Student: What chemical problem does this site pose for a binder?

Tutor: The target, a transcobalamin-like C-terminal domain-containing protein from Paenibacillus, offers methionines and aromatic rings among loops rich in small and charged residues. A binder has to cover the greasy parts without stranding the polar groups beside them. All structures and outcomes here come from computation, not from experiment.

Student: The target sequence is: MSIVGDDELGTILPPTTATVEEGDSALDVLKRITRQHKIQMEYRGAKAAGYVEGIANLYEMDRGAESGWMYRVNGKFPSESAGAYKLKPGDTVEWLYTLDMGKDLGASR

Our starting design, a 72-residue helical minibinder, is: SLSEKQQEVIAWLRHRYGPLFDYVLRVLNGEISSVDDVVDDDDDADAEELRRIYRRFYRRKKGHIMRLLRNA

A model of the two together, with the target as the first chain:
Amino acid sequence: MSIVGDDELGTILPPTTATVEEGDSALDVLKRITRQHKIQMEYRGAKAAGYVEGIANLYEMDRGAESGWMYRVNGKFPSESAGAYKLKPGDTVEWLYTLDMGKDLGASR
Amino acid sequence: SLSEKQQEVIAWLRHRYGPLFDYVLRVLNGEISSVDDVVDDDDDADAEELRRIYRRFYRRKKGHIMRLLRNA
Repeated sequence: MSIVGDDELGTILPPTTATVEEGDSALDVLKRITRQHKIQMEYRGAKAAGYVEGIANLYEMDRGAESGWMYRVNGKFPSESAGAYKLKPGDTVEWLYTLDMGKDLGASR
Repeated sequence: SLSEKQQEVIAWLRHRYGPLFDYVLRVLNGEISSVDDVVDDDDDADAEELRRIYRRFYRRKKGHIMRLLRNA
């Protein structure tokens, strides 16, 4: 799992192997790895209704109304929220901060 | 119907917020009136926490969601 912020923060967490337990969502693994690496993270909700507000003090809407955190699994942006997306061992997960609803990250719908 | 830009906003909000976004949209469209329509009552403790999460999200994000959709 990796975490990349905006141009100012850059790479917050380089690609790092994370433990995936049975039933872990993308959010569950993020909670675990940010705690392990002492990276500040704020989320809301629970279970399938969980979502990330901020990582490393960079929050949704801090860079405009279209800015916020996205996650990409095996090179693709899921249609599910991070609290609902169940990870499998071997999945590659990237957390990426967008300035424009994912257009700068190549997320076309 | 929805414009192409509105579809992009919906996809972005669904990726970020999932069922919480879907709940807000359905309430705004008049399709539902209660969080009980989206929260299953299988586990009383979990169900009540989820209801609070849905209600709080609606109060805090409805304005932002409406502005994004209006500007699309």

What does H15N/Y17F/E49D do in the first round?

Tutor: It is predicted to bind worse. In the binder's first helix, N15 keeps histidine's hydrogen bonds to the backbone of target Y71 and P78, but loses its packing against M70 and F77. F17 still rests on target Y51 but lacks the hydroxyl that bonded to E60. Either loss could matter, while binder position 49 had little contact to lose.

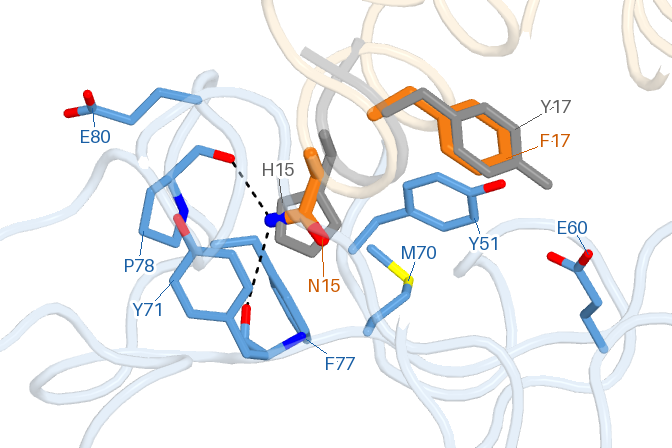
H15N and Y17F near target Y51, E60, M70, Y71 and F77, with old side chains gray, new ones orange and target residues blue. Only one of the repeated predictions is pictured each time, with dashes for its possible hydrogen bonds; the discussion ignores those that don't recur across predictions.

Student: What about D46E/E49R on the starting design?

Tutor: Predicted binding is about the same. The binder's loop residue D46 forms a salt bridge with target K47, which the longer glutamate only brushes, so that bridge seems dispensable. Binder position 49 grazes target A46 with either charge.

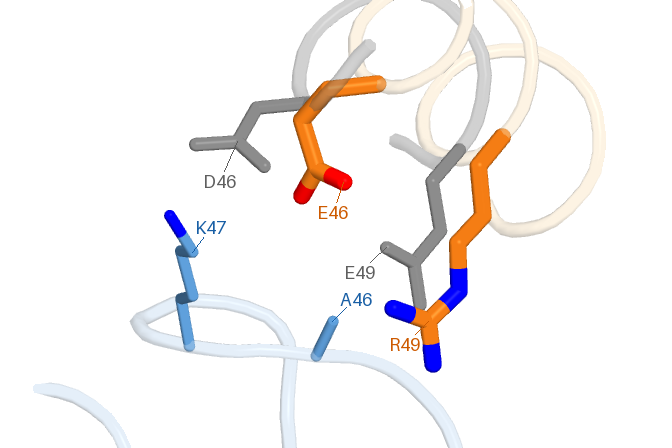
D46E and E49R beside target A46 and K47.

Student: And V9D/R14G/D46W?

Tutor: Expect a weaker binder. D9 puts a charge against target M101, where valine offered a hydrophobic match, and glycine at 14 may loosen the first helix. Binder W46 trades the salt bridge for packing on target A46 and K47. The blame can't be assigned to any one of them.

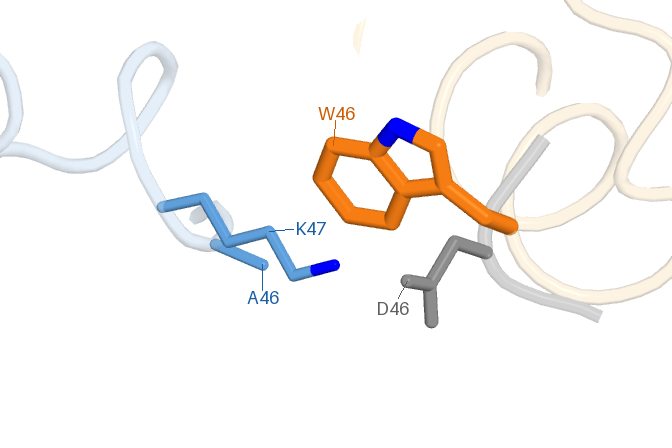
D46W beside target A46 and K47.

Student: How does R56Q fare alone?

Tutor: No real change in binding is predicted. Binder R56, in the third helix, sits near the like charge of target R44. Glutamine removes that pairing but makes no lasting contact, so the repulsion probably costs little.

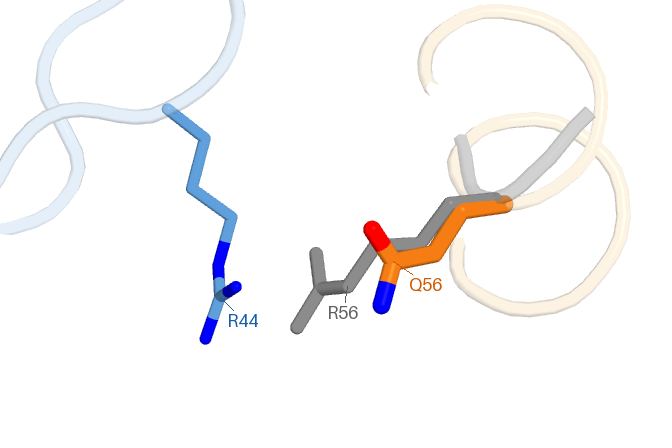
R56Q near target R44.

Student: And R14Q?

Tutor: It is expected to bind about as well as the incumbent, still our starting design. Both side chains only skim the target loop from S79 to S81, so the binder appears not to need a charge here.

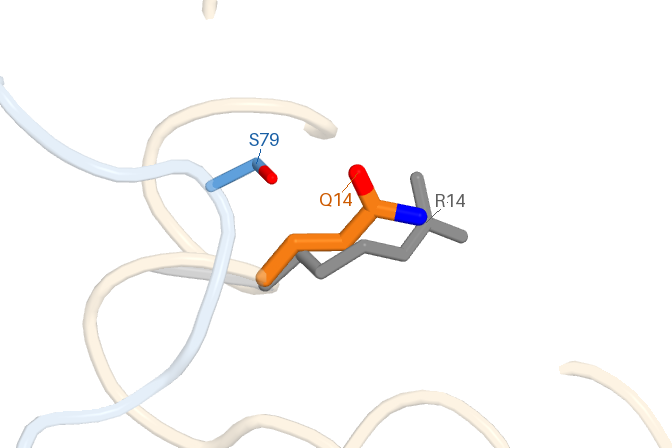
R14Q near target S79.

Student: What happens with H15I?

Tutor: This one is predicted to bind worse. Histidine packs against target M70, Y71 and F77 while hydrogen-bonding to the backbone. Isoleucine has neither a flat ring nor polar side-chain atoms, and ends up against target S79 instead. As a lone mutation, it shows that H15 matters to the prediction.

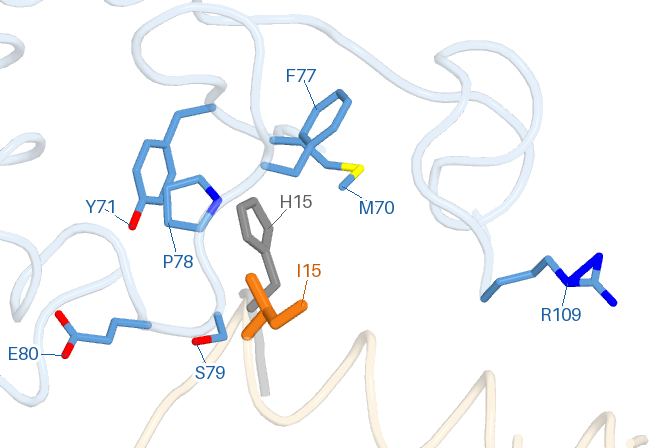
H15I among target M70, Y71, F77, P78 and S79.

Student: Next is H15F/G18Q/I53N.

Tutor: A far weaker binder is expected, and no reliable bound arrangement emerges. Phenylalanine can't make H15's side-chain hydrogen bonds, glutamine replaces a glycine in a binder turn, and asparagine makes polar a residue that lay against target G45 and A46. These are plausible costs, but the new contacts are unknown.

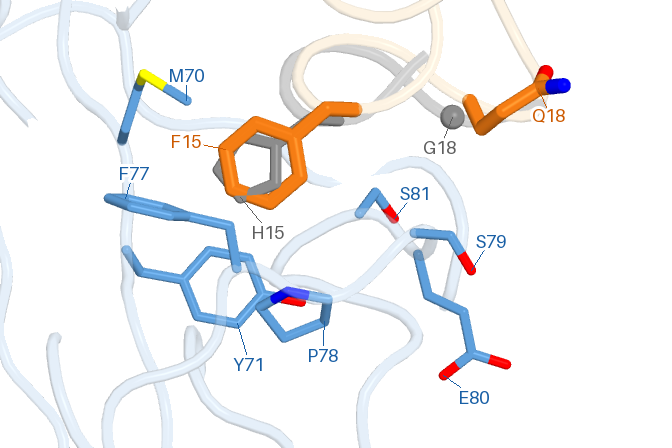
H15F and G18Q near target M70, Y71, F77 and S81.

Student: What does E8H give?

Tutor: It is predicted to bind better and becomes the incumbent. Binder E8 had no stable contact. Histidine hydrogen-bonds to the backbone of target M101 and packs against M101, K103 and S108, apparently extending the first helix's grip. Binder K5 also no longer sits close to the like charge of target K103, though the third helix gives up some packing.

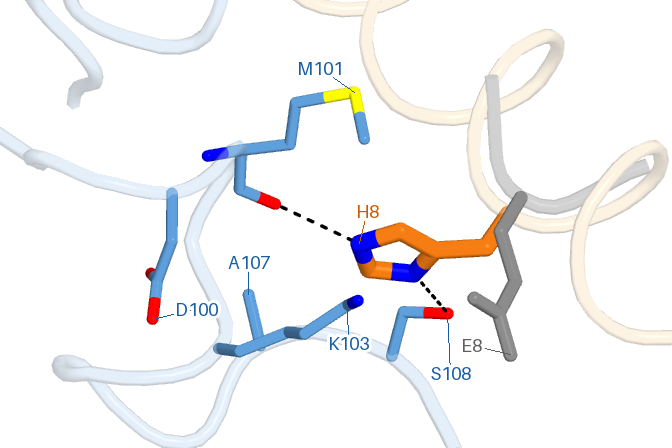
E8H beside target M101, K103 and S108.

Student: With H8 in place, what of E4K/H15F/R16N?

Tutor: That variant is expected to be a weaker binder. F15 packs broadly, including against target M70, Y71 and F77, but the backbone hydrogen bonds are gone, suggesting that a ring alone isn't enough. N16 also loses arginine's salt bridge to target E60, so the causes are mixed. Binder position 4 is peripheral before and after.

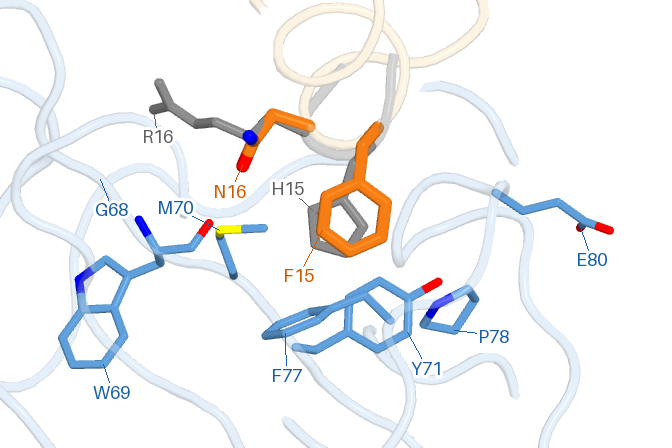
H15F and R16N near target W69, M70, Y71 and F77.

Student: How about Y17A/R56M?

Tutor: It is predicted to bind far worse. A17 still touches target Y51, but has no ring and can't hydrogen-bond to E60. Binder M56 keeps the packing on target R44, while binder R60 now comes near that like charge. Since R56Q changed little, I suspect the tyrosine, though this round doesn't isolate it.

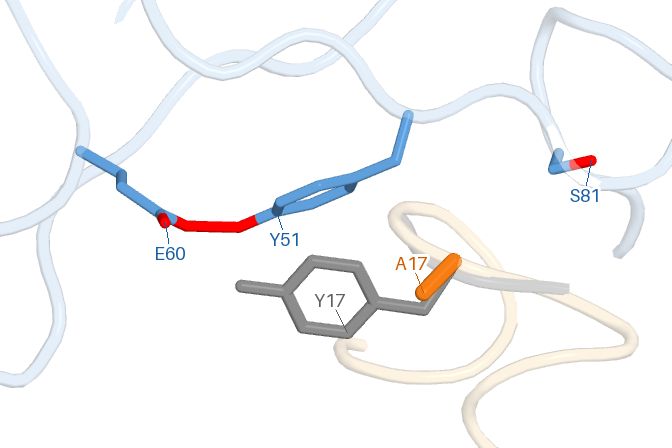
Y17A near target Y51, E60 and S81.

Student: And R16F/P19L/R56D?

Tutor: Predicted binding holds roughly level, so the incumbent stays. F16 gives up the salt bridge but packs on target E60, G68 and W69, which may compensate. In the binder's second helix, L19 keeps proline's contact with target A48 but loses A49. Binder D56 finds no steady partner, despite being opposite in charge to target R44.

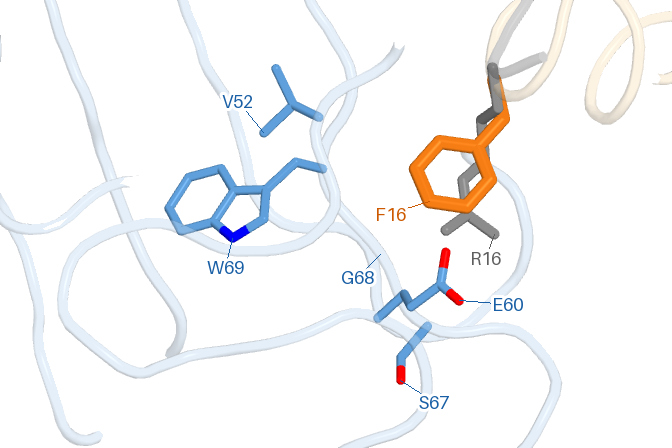
R16F beside target E60, G68 and W69.

Student: What follows from H8L/R16P/L20K?

Tutor: Much worse binding is predicted, with no trustworthy placement on the target. Leucine can't hydrogen-bond as H8's ring can, proline is liable to distort the first helix, and lysine brings a charge to where binder L20 covered target A49 and Y51. Any of these might be responsible.

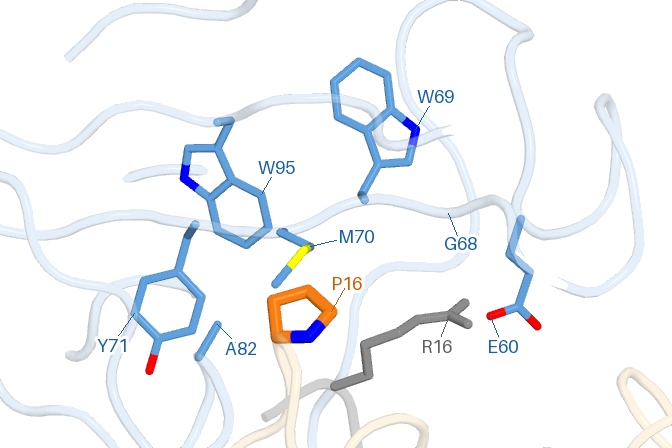
R16P, laid onto the earlier design's pose, near target E60, G68, W69 and M70.

Student: And Y17R/F57M/K61E?

Tutor: It is expected to be a far weaker binder, again without a dependable pose. Binder Y17 and F57 both packed on target Y51, and both rings are removed. Binder K61 formed a salt bridge with target E60, which a glutamate would presumably repel.

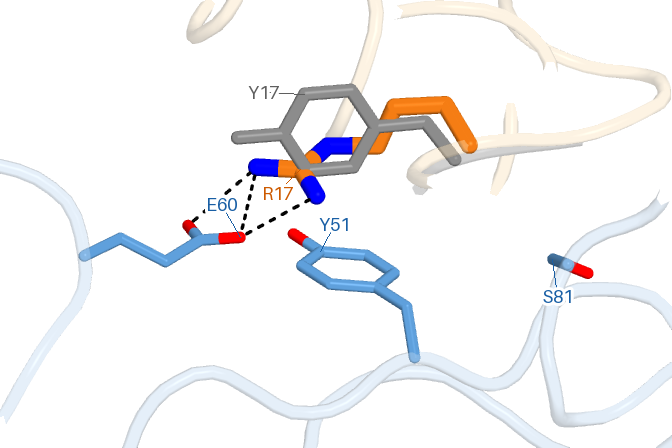
Y17R near target Y51, E60 and S81.

Student: What does I32V/H64Y do?

Tutor: The pair is predicted to bind better, and both mutations are carried forward. In the third helix, Y64 keeps histidine's packing on target M61 and A65 and adds a hydrogen bond to the A65 backbone. That is the likelier cause, since binder loop position 32 makes no consistent contact, but neither mutation appears alone.

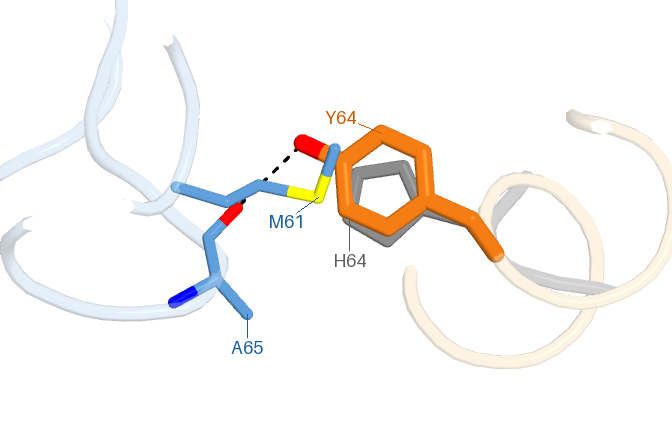
H64Y beside target M61 and A65.

Student: On that design, how does K5A/L50M/M66E fare?

Tutor: A stronger binder is expected, so all three join the incumbent. Binder M50 just reaches target A46 and A49, and binder H8 packs on target S108 in this model, while binder positions 5 and 66 have no steady contact before or after. These small differences don't really explain the gain.

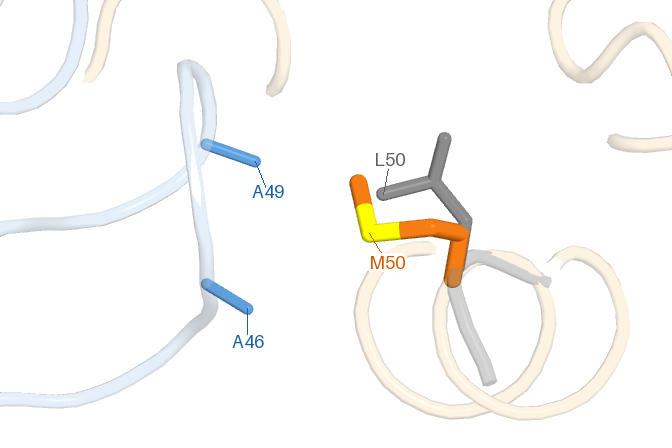
L50M near target A46 and A49.

Student: What about Y17Q?

Tutor: It is predicted to bind far worse. Glutamine can hydrogen-bond in principle, but here it makes no bond to target E60 and only grazes Y51 and S81. This isolates binder position 17 and, together with the earlier substitutions, suggests that tyrosine suits it by supplying both a ring and a well-placed hydroxyl.

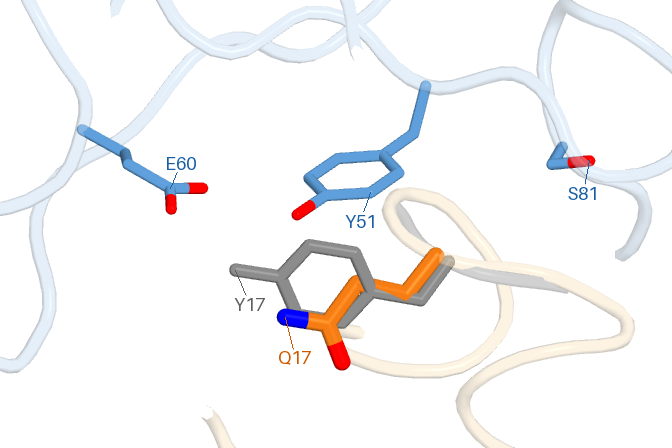
Y17Q near target Y51, E60 and S81.

Student: And V24T?

Tutor: Binding is predicted to stay about the same, and the incumbent keeps its valine. This second-helix position makes no lasting target contact with either side chain, and threonine has much the same shape.

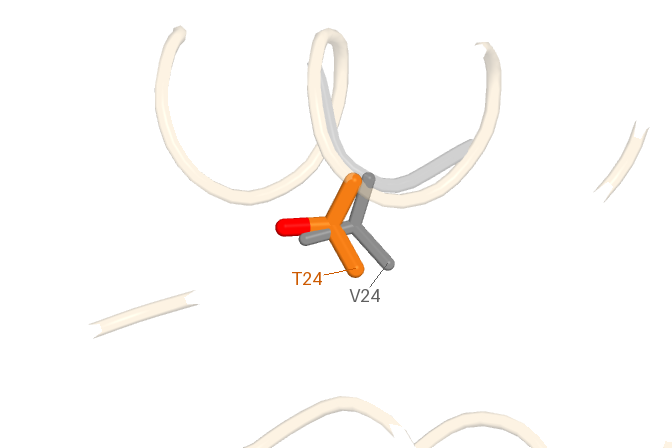
V24T, with no target residue close enough to be drawn.

Student: Which design is best overall?

Tutor: The one carrying K5A/E8H/I32V/L50M/H64Y/M66E. It is predicted to bind far better than the start, with a confidently modelled interface.

Its sequence is: SLSEAQQHVIAWLRHRYGPLFDYVLRVLNGEVSSVDDVVDDDDDADAEEMRRIYRRFYRRKKGYIERLLRNA

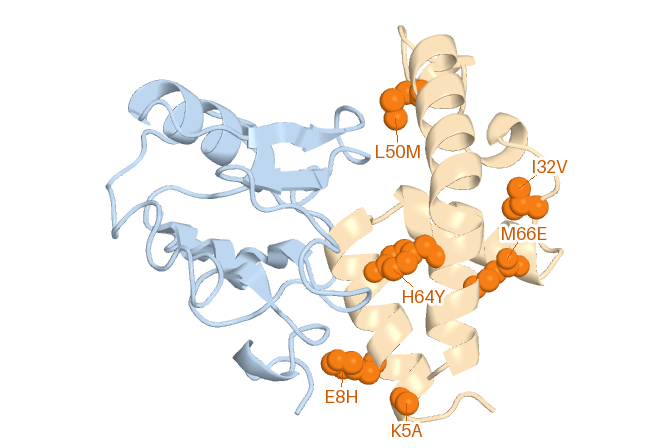
The final complex, with the target pale blue, the binder pale orange and side chains that differ from the start as orange spheres.

Student: So what does this target want from a binder?

Tutor: The predictions favor rings that pack and hydrogen-bond at once. The clearest cases are binder Y17 at target Y51 and E60, binder H15 at target M70, Y71 and F77, and binder H8 at the target's M101 loop. Binder Y64 probably plays the same role at target M61 and A65.

Around these, the models keep hydrophobic cover: binder V9 and W12 on target M101, binder L20 and F57 on target Y51, and binder I53 on target G45 and A46, though none is varied alone. Binder R16 and K61 pair with target E60, but phenylalanine at 16 is tolerated in one combination. Binder positions 14, 24, 46, 49 and 56 accept some change with little effect.

The predictions argue against replacing the histidine at 15 or the tyrosine at 17 with side chains that only pack or are only polar. With less certainty, they also disfavor charges on the hydrophobic patches, an acid facing target E60, and glycine or proline within the binder's first helix.